# An antibody Fv against the molybdopterin synthase sulfur carrier subunit

The most distinctive residue of this site is the glycine at the very end of the chain. The target is the bacterial sulfur carrier subunit of molybdopterin synthase, whose family carries sulfur on that terminal glycine. All structures and binding effects described here are computed, and none comes from a laboratory measurement.

Target sequence: MGLNLIKVKVYSILTLKKILGQREFEVSIPPGSTVKDLLFWMINKWGDKLTRHLFTPGSNSLLPHIRLMVNGRSIEFLNGVETILQDGDEFLMLPIVSGG

Starting Fv: VH: QVQLPESGPRLVKPSETLSLTCSVSGESISSSDDDWTWIRQHPGKGLEWIGNIDEDGNTDYSPSLKTRLTISIDTSKNQFYLRLNSATAADTAVYYCARHDSTVSKDSYSPNEMEVWGQGTTVTVSS VL: DIVMTQSPLSLPVTPGEPASISCRSSQSLEVYRGIYELDWYLQKPGQSPQLLIYLASNRASGVPDRFSGSGSGTYFTLKISRVEAEDVGVYYCMQDFESPATFGQGTKVEIK

A model of the two together, with the target as the first chain:
């Protein structure tokens, strides 16, 4: 039998939408993949430009204005970047968390 | 503080090329992950997005202007440019350059840094 | 292209009173459940436009809390709870949901 992949729907807005070239798309990844695995999958596809918009230079830390959400919940209320994704999950990268 | 003064001829004859320069100060285009944008405002009318360019030279153009429009960038001069060929009276407007940066956080900029606009320059297309 | 339609186009106001401006898009601006790529700008007389509200309801940095945005789908509202003299100018809604970015026609707010 072939590998059964899970499908995660990714949503992006603002500058991230422009970098990815789409406001929404599906990613097929192995069962048991985490948010971190999904982020690395996207970085492998879109390269350094996406990396610079997500991570603090010279580190693996997310930029402080990046909010990541799974099914409408911030990953801060889940298991952070180690949150395990399921088939049919919705993933949102929100590059602005608050205004004045 | 980032500033985006626009410059170029204020009067353009019909059928000639409208050319403008946006000079960026306070930030390096080559090290930024921003969109560098042209917007215009017609007399007595609203705002119209023209197009943008990123630091790698990738462009996105308004479909209504695309056949006449070139936006380019020179990172060594820290400038980006607008060229609009075959000018007509309909191109008379105030032209703004702007920086749109959705990755700028409160940690890296002053208030309202999320968007920075130039002061605008009026271009008249007239015989 | 997504057409943005503002109402009213002219809004005379008395200082201290509320004001409301509506914006309708020709299609939904929803990116993801409750998130809309709809922005509001103010252009004060003699100035460049400035961002007031992004993603329909978030105030930009430095924007007073008398400004609020709301709405969903195709219909959005900017409210000023108590208009001040400094609030005069032209207000624009703008969508960046899909290219090309498009603006409403503008609403001129002025003191009567």
């Amino acid at each position: 039998m072939g590998l059964n992949l899970i499908k995660v729907k990714v949503y992006s807005i603002l500058t991230l939408k422009k970098i990815l070239g789409q406001r929404e798309f599906e990613v097929s990844i192995p069962p048991g993949s985490t948010v971190k695995d999904l982020l690395f999958w996207m970085i492998n596809k879109w390269g350094d430009k996406l990396t610079r918009h997500l991570f603090t230079p010279g580190s693996n830390s997310l930029l402080p204005h990046i909010r990541l959400m799974v099914n409408g919940r911030s990953i801060e209320f889940l298991n952070g970047v180690e949150t395990i994704l399921q088939d049919g999950d919705e993933f949102l990268m929100l590059p602005i968390v608050s205004g004045g | 503080q980032v500033q985006l003064p626009e410059s170029g001829p204020r009067l353009v004859k019909p059928s000639e090329t409208l050319s403008l320069t946006c000079s960026v100060s306070g930030e390096s285009i080559s090290s930024s992950d921003d969109d560098w944008t042209w917007i215009r405002q017609h007399p007595g009318k609203g705002l119209e997005w023209i197009g943008n360019i990123d630091e790698d030279g990738n462009t996105d153009y308004s479909p209504s202007l695309k056949t006449r429009l070139t936006i380019s960038i020179d990172t060594s001069k820290n400038q980006f440019y607008l060229r609009l060929n075959s000018a007509t009276a309909a191109d008379t407007a105030v032209y703004y350059c702007a920086r749109h940066d959705s990755t700028v956080s409160k940690d890296s900029y002053s208030p309202n840094e999320m968007e920075v606009w130039g002061q605008g320059t009026t271009v008249t297309v007239s015989s | 292209d997504i057409v943005m339609t503002q109402s009213p186009l002219s809004l005379p106001v008395t200082p201290g009173e509320p004001a409301s401006i509506s914006c309708r898009s020709s299609q939904s601006l929803e990116v993801y459940r409750g998130i809309y790529e709809l922005d509001w700008y103010l252009q004060k007389p003699g100035q460049s436009p400035q961002l007031l509200i992004y993603l329909a309801s978030n105030r930009a940095s430095g924007v007073p809390d008398r400004f609020s945005g709301s709405g969903s789908g195709t219909y959005f509202t900017l409210k000023i709870s108590r208009v001040e003299a400094e609030d005069v100018g032209v207000y624009y809604c703008m969508q960046d949901f899909e290219s090309p970015a498009t603006f409403g026609q503008g609403t001129k707010v002025e003191i009567k």

Numbering runs sequentially along each chain. Antibody residues are marked VH or VL, and unmarked residues belong to the target. Each variant is compared with the parent sequence, the best design up to that point.

## The VH loops and the target's helices

The first variant is VH D33P/S105A with VL L55S. VH Asp33 forms a salt bridge with Arg52 and a backbone hydrogen bond with His53, VH Ser105 has no stable contact, and VL Leu55 rests against Ile13 and Leu14. The takeaway is that predicted binding deteriorates. No reliable pose emerges. Proline lacks both the charge and the backbone NH of aspartate, while serine gives up hydrophobic surface, so either could be responsible.

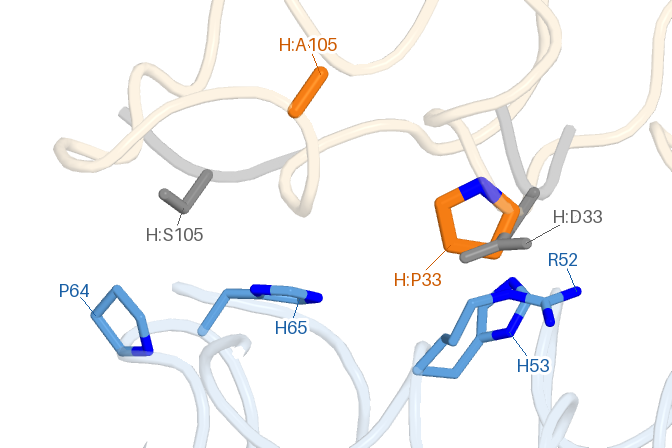
VH D33P/S105A with target Arg52, His53, Pro64 and His65, showing old side chains in gray, new ones in orange and target residues in blue. The close-ups each come from a single predicted structure, whose polar contacts are dashed; some don't hold up in repeat predictions, and the text doesn't count them.

Next comes VH D35L/S102Y with VL Y32S. VH Asp35 pairs with Lys18, and VH Ser102 grazes Thr15. VL Tyr32, in CDR-L1, lies against Tyr11, Gly72, Glu90 and Leu92, hydrogen bonding to Glu90 and the Gly72 backbone. Predicted binding strength seems lower than for the parent sequence. VH Leu35 touches Lys18 and VH Tyr102 reaches Leu14, but VL Ser32 retains only Tyr11. Lys18 also loses its salt bridges to VH Asp35 and VL Asp96. New contacts, including VH Asp56 with Lys49, apparently fail to compensate.

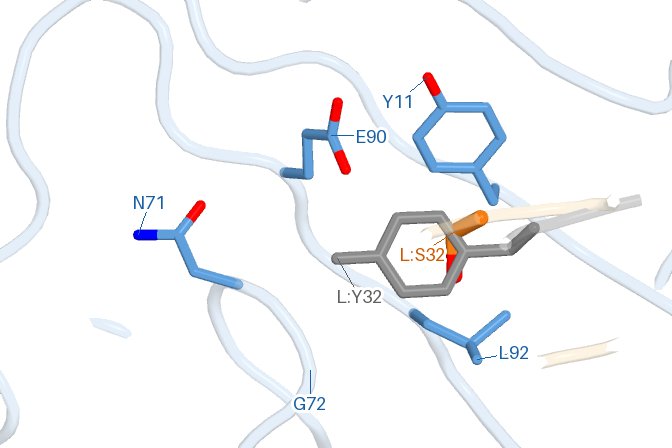
VL Y32S with target Tyr11, Asn71, Gly72, Glu90 and Leu92.

VH S102N/V104R alters two CDR-H3 residues that only brush Thr15 and His65, respectively. Variant S102N/V104R -> predicted affinity near parity. VH Asn102 hydrogen bonds to Thr15, while VH Arg104 finds no lasting partner. The new bond may simply replace one with water.

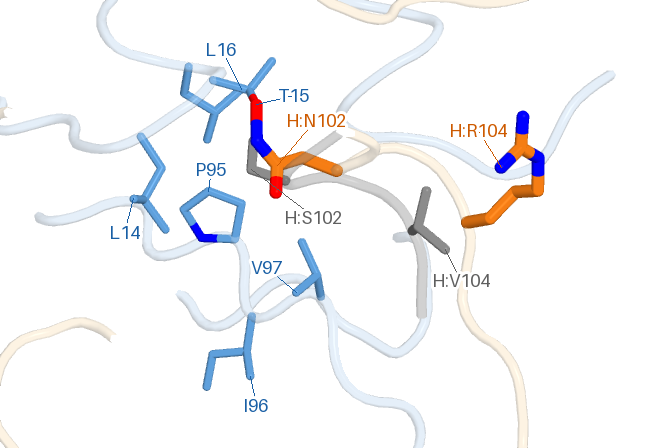
VH S102N/V104R with target Leu14, Thr15, Leu16, Pro95, Ile96 and Val97.

## CDR-L1 and the target's strands

VH S102I is paired with VL E37F. VH Ser102 sits at the edge of Thr15, whereas VL Glu37 touches Ile13, hydrogen bonds to the Leu14 backbone and pairs with Lys17. The takeaway here is a decline in predicted binding. The complex cannot be modelled with confidence. Phenylalanine can make neither of the glutamate's polar interactions, although crowding by the branched isoleucine may also contribute.

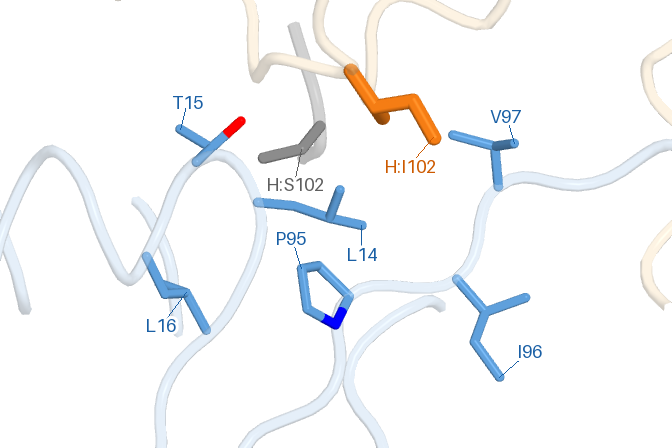
VH S102I with target Leu14, Thr15, Leu16, Pro95, Ile96 and Val97.

VH D54F with VL Y32R/R59Q replaces a salt bridge partner of Lys49, the tyrosine over Tyr11 and Leu92, and an arginine skimming Gly99 and Gly100. Expected binding strength is far below that of the parent sequence. No dependable pose is found. Arginine could in principle pair with Glu90, but it is probably a poor substitute for a ring on this partly hydrophobic surface. The lost VH charge may add to the cost.

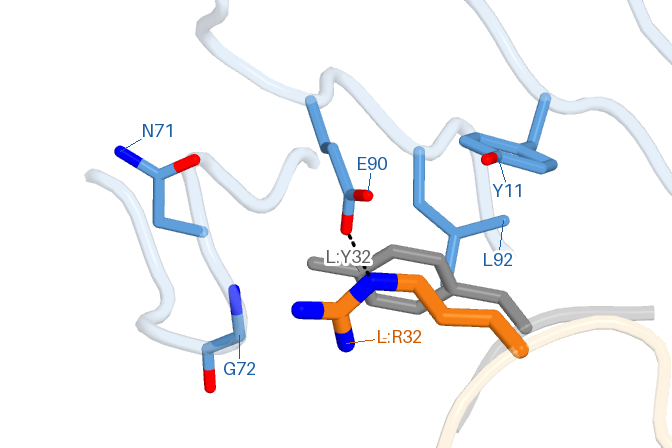
VL Y32R with target Tyr11, Asn71, Gly72, Glu90 and Leu92.

VL Y32N/E37Y/E98L changes the same tyrosine, the glutamate paired with Lys17, and a CDR-L3 glutamate that scarcely reaches Arg23. Variant Y32N/E37Y/E98L -> large predicted affinity loss. The pose is again uncertain. Two well-connected CDR-L1 side chains go at once, which plausibly explains the drop without showing which matters more.

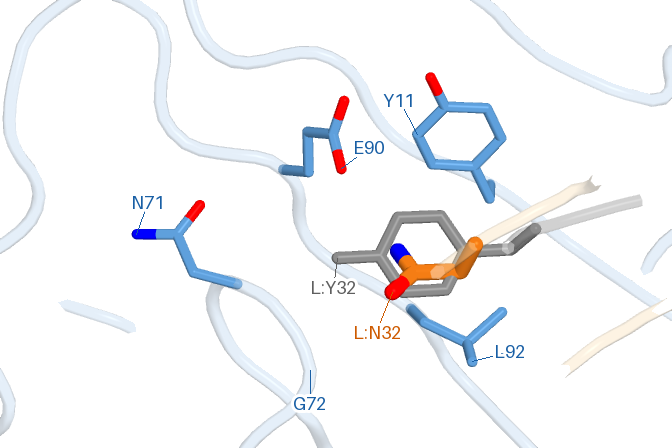
VL Y32N with target Tyr11, Asn71, Gly72, Glu90 and Leu92.

## CDR-H3 and the target's tail

VH S102A accompanies VL Y54I. VH Ser102 has only its faint contact with Thr15, while VL Tyr54, a framework residue, packs against Ile96 and hydrogen bonds to the Gly99 backbone. The takeaway is that predicted binding improves. VH Ala102 still just grazes Thr15, and VL Ile54 has no persistent contact. VL Leu55 picks up Ile96, but VL Asp96 loses its Lys18 salt bridge and VL Tyr32 its packing on Gly72. These contacts do not explain the gain. Both substitutions enter the parent sequence.

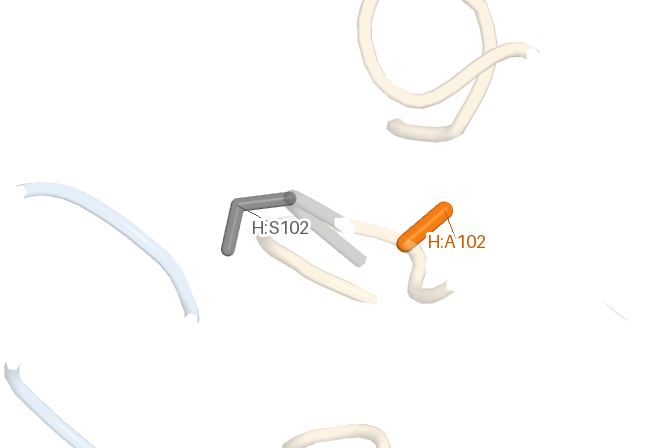
VH S102A, with the old binder superposed on the new pose and no target residue near enough to draw.

In VH Y109H with VL F97E, the outgoing tyrosine lies against Pro64 and His65, and the phenylalanine packs against Arg23 with a backbone hydrogen bond. Modelled binding strength seems lower than for the parent sequence. VH His109 loses touch with the target, while VL Glu97 forms a salt bridge with Arg23. Further polar contacts appear at Lys18 and Lys49, but exposed charge pairs may be worth less than the aromatic packing given up.

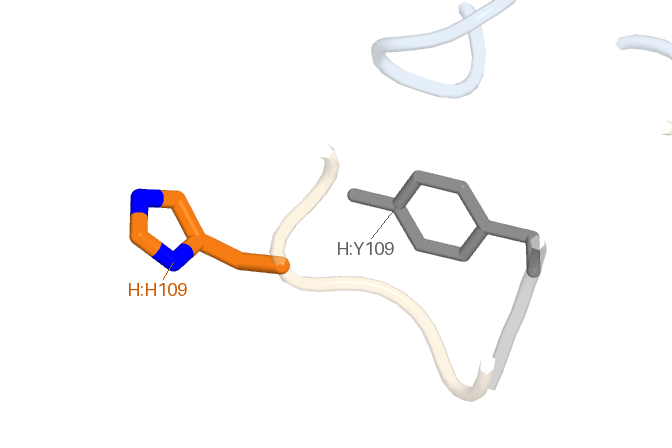
VH Y109H, with the old binder overlaid on the new pose and no target residue in drawing range.

VH D101E with VL R59F lengthens an aspartate that pairs with Lys18 and makes a backbone hydrogen bond with Thr15, and replaces an arginine that brushes Gly99. Variant D101E/R59F -> predicted affinity roughly at parity. VH Glu101 only skims Thr15, and VL Phe59 has no stable contact. New interactions of VH Glu55 with Arg52 and VL Phe97 with Lys17 may offset the loss.

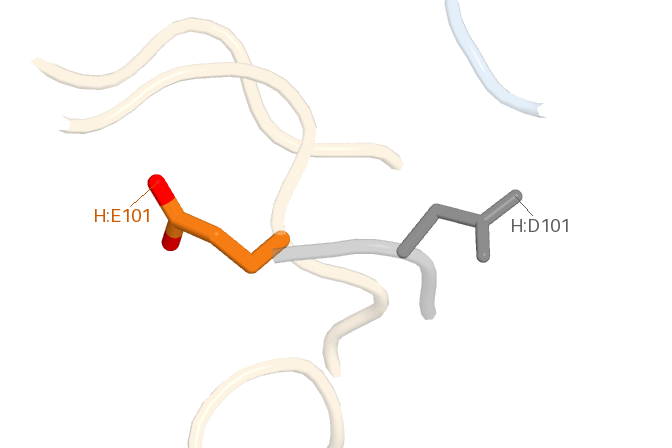
VH D101E, with the old binder placed on the new pose and no target residue close enough to show.

VH D101G with VL Y32F/L55K removes that aspartate, the tyrosine hydroxyl near Glu90 and Gly72, and the leucine against Ile13, Leu14 and Ile96. The takeaway is a sharp deterioration in predicted binding. No trustworthy pose results. Lysine brings a charge to a hydrophobic patch, and phenylalanine has no side-chain hydrogen bond donor. Both are plausible causes, but neither is tested alone.

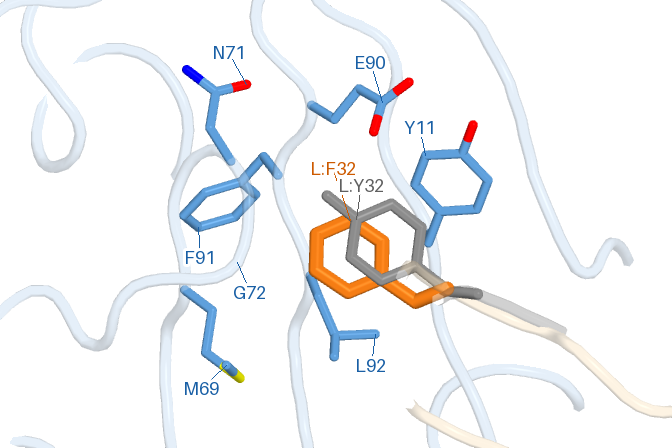
VL Y32F with target Tyr11, Met69, Asn71, Gly72, Glu90, Phe91 and Leu92.

VH P111R with VL E98D replaces a proline with no regular contact and a glutamate at the fringe of Arg23. Predicted binding strength seems level with the parent sequence. VH Arg111 reaches His65 and Val97, VL Asp98 pairs with Arg23, and VL Ile54 meets Val97. VL Leu55 lets go of Ile96, so the gains and losses may cancel.

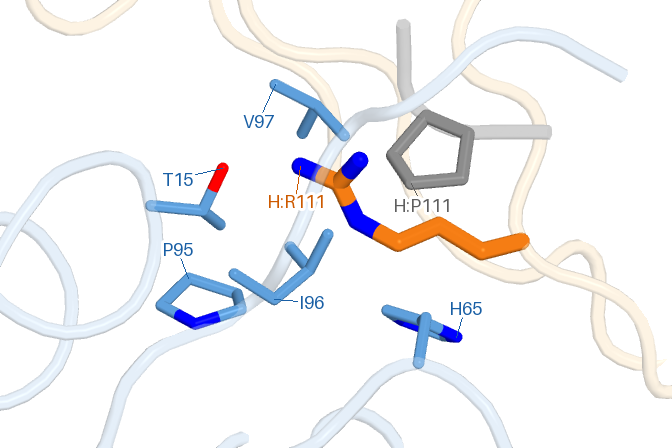
VH P111R with target Thr15, His65, Pro95, Ile96 and Val97, the old binder superposed on the new pose.

## The loop and strand around Asn71 and Glu90

VH H100V comes with VL R33Y/I54Y, the last substitution restoring the starting tyrosine. VH His100 and VL Ile54 have no consistent contacts. VL Arg33 pairs with Glu90, touches Asn71 and hydrogen bonds to its backbone. Variant H100V/R33Y/I54Y -> predicted affinity gain.

VL Tyr33 covers Asn71, Gly72 and Glu90, hydrogen bonding to Glu90. VL Tyr54 packs against Leu14 and Ile96 and bonds to the Val97 backbone, while VH Val100 makes no steady contact. VL Tyr32 trades its bond to the Glu90 side chain for backbone bonds, including one to Met69. Broader aromatic packing is a likely reason, though no substitution can be credited individually. All three carry forward.

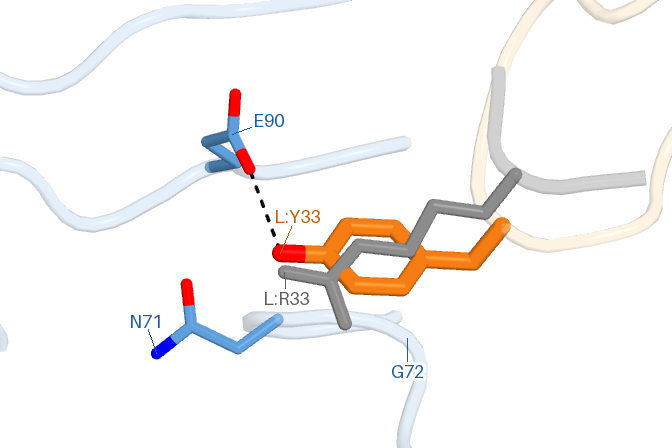
VL R33Y with target Asn71, Gly72 and Glu90.

VH P111G is combined with VL Y32S. VH Pro111 now rests on His65 and Val97. VL Tyr32 contacts Tyr11, Met69, Gly72, Glu90, Phe91 and Leu92, with hydrogen bonds to the backbone of Met69, Asn71, Gly72 and Glu90. The takeaway is that predicted binding deteriorates greatly. The model settles on no confident arrangement. Serine is probably too small to fill the tyrosine's place, and glycine may loosen CDR-H3 as well.

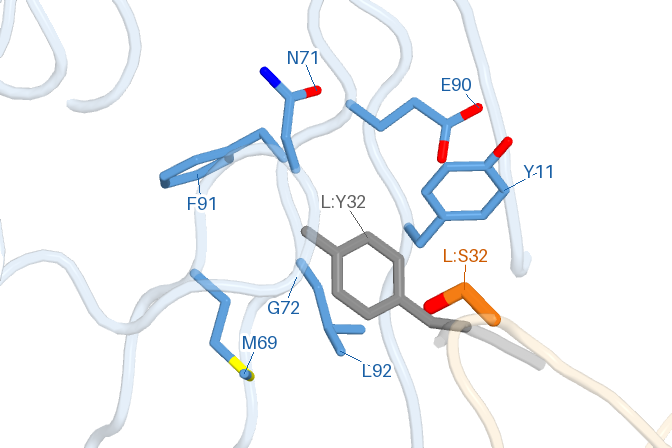
VL Y32S with target Tyr11, Met69, Asn71, Gly72, Glu90, Phe91 and Leu92.

## The rim and the hydrophobic patch

VH S110Y with VL R59F replaces a serine without a steady partner and an arginine that grazes Val97, Gly99 and Gly100. Expected binding strength is about that of the parent sequence. VH Tyr110 reaches Pro64, VL Phe59 stays clear of the target, and VH Asp33 stops packing against Lys49. These peripheral contacts seem to count for little.

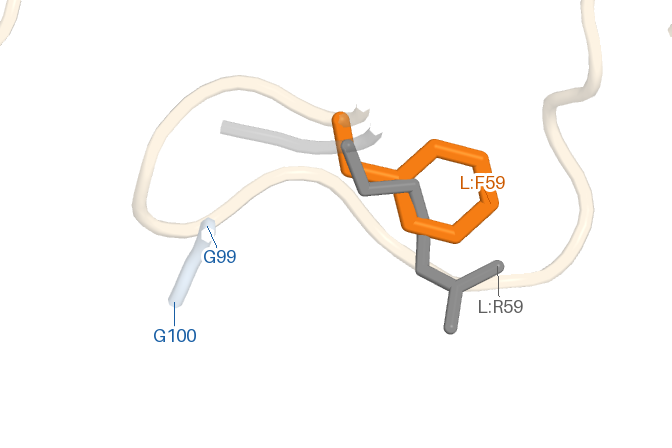
VL R59F with target Gly99 and Gly100.

VH Y109H/P111M with VL F97Y changes residues lying against Pro57 and Leu63, His65 and Val97, and Arg23, respectively. Variant Y109H/P111M/F97Y -> approximate parity in predicted affinity. Both new VH residues disengage, while VL Tyr97 preserves the Arg23 contacts. Since VH Y109H is tolerated here, its earlier partner VL F97E becomes the likelier cause of that loss, though the parent sequence differs.

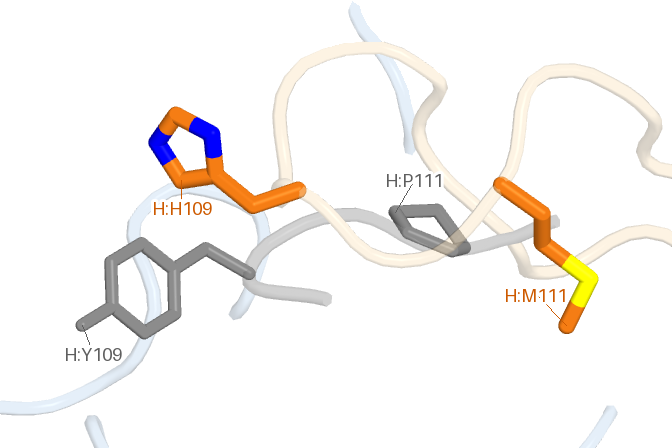
VH Y109H/P111M, with the old binder overlaid on the new pose and no target residue near enough to draw.

VH D101G/K106E/P111I lies wholly in CDR-H3. VH Asp101 now only brushes Thr15, VH Lys106 presses against the like-charged Arg52, and VH Pro111 touches His65 and Val97. The takeaway is that predicted binding holds steady. VH Gly101 still grazes Thr15, VH Glu106 skims Leu63 without pairing with Arg52, and VH Ile111 has no stable contact. Relief of repulsion may balance lost packing, or these positions may simply contribute little.

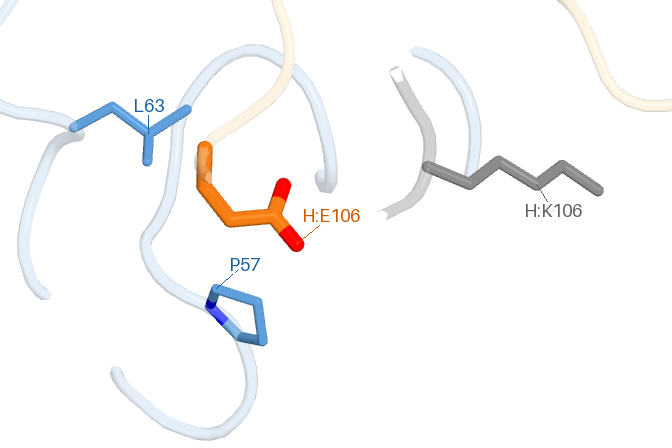
VH K106E with target Pro57 and Leu63, the old binder placed on the new pose.

VL L55M/R59A alters the CDR-L2 leucine against Ile13 and Leu14 and the arginine beside the target's tail. Modelled binding strength seems level with the parent sequence. VL Met55 keeps both contacts and extends to Leu94 and Ile96, while VL Ala59 just reaches Gly99. Methionine appears to suit this nonpolar patch as leucine does, although neither its reach nor added salt bridges at Lys49 and Arg23 bring a clear benefit.

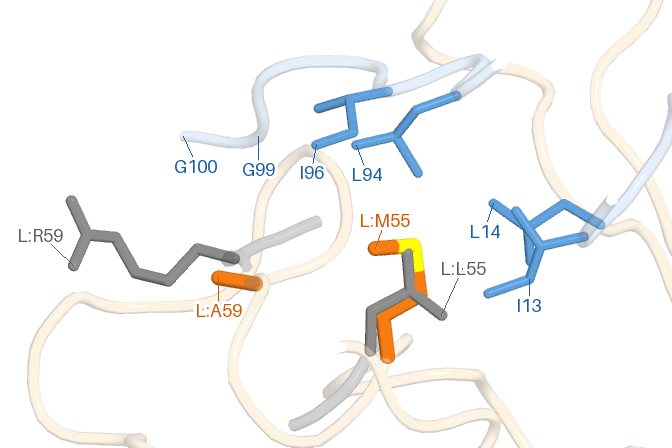
VL L55M/R59A with target Ile13, Leu14, Leu94, Ile96, Gly99 and Gly100.

VH D56A with VL I35A shortens an aspartate paired with Lys49 and an isoleucine packed against Leu94. Variant D56A/I35A -> large predicted affinity loss. VH Ala56 has no lasting contact, VL Ala35 only grazes Ile13, and VH Asp33 loses a hydrogen bond to His53. A gap beside Leu94, weaker attraction to Lys49, or both could account for the drop.

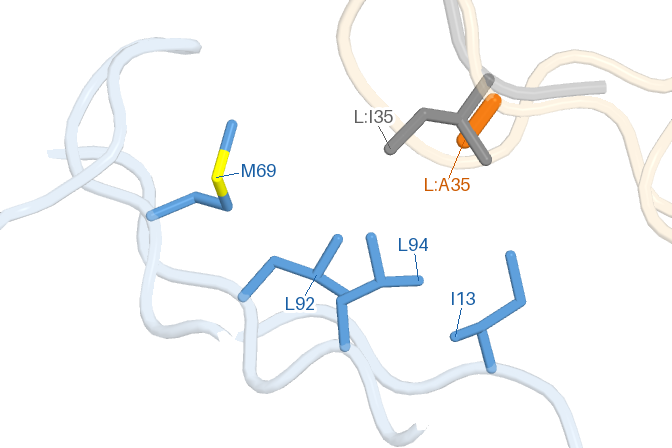
VL I35A with target Ile13, Met69, Leu92 and Leu94.

## What the target wants from a binder

The best design differs from the start by VH H100V/S102A and VL R33Y, with VL Tyr54 restored. Its predicted binding is far better than that of the starting Fv, and its interface is modelled with confidence.

Final Fv: VH: QVQLPESGPRLVKPSETLSLTCSVSGESISSSDDDWTWIRQHPGKGLEWIGNIDEDGNTDYSPSLKTRLTISIDTSKNQFYLRLNSATAADTAVYYCARVDATVSKDSYSPNEMEVWGQGTTVTVSS VL: DIVMTQSPLSLPVTPGEPASISCRSSQSLEVYYGIYELDWYLQKPGQSPQLLIYLASNRASGVPDRFSGSGSGTYFTLKISRVEAEDVGVYYCMQDFESPATFGQGTKVEIK

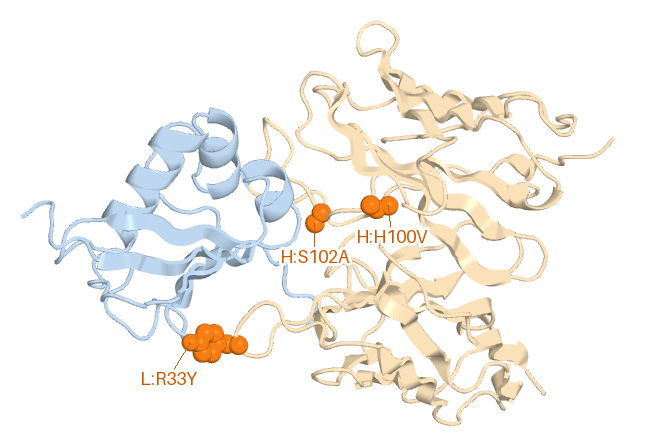
The whole final complex, with the target in pale blue, the binder in pale orange and side chains that differ from the start as orange spheres.

The predictions favor tyrosine at VL 32, spanning the strands around Tyr11, Met69 and Leu92 and hydrogen bonding to the target's backbone. Every variant replacing it fares worse, though always alongside other substitutions. They also favor a neighboring tyrosine at VL 33, over Asn71 and Glu90.

The patch of Ile13, Leu14, Leu94 and Ile96 appears to want nonpolar partners: isoleucine at VL 35, leucine or methionine at VL 55, and tyrosine or isoleucine at VL 54. The basic residues are best met by acids, with VL Glu37 at Lys17, VH Asp33 at Arg52, and VH Glu55 and Asp56 at Lys49. Arg23 seems to prefer an aromatic ring at VL 97, and a small alanine serves at VH 102 beside Thr15.

VL 59 and much of CDR-H3 tolerate change, and extra contacts at the rim bring little predicted gain. The predictions argue against shrinking the CDR-L1 side chains, putting polar or charged residues at VL 55, and stripping away the acids that face Lys17, Lys49 and Arg52.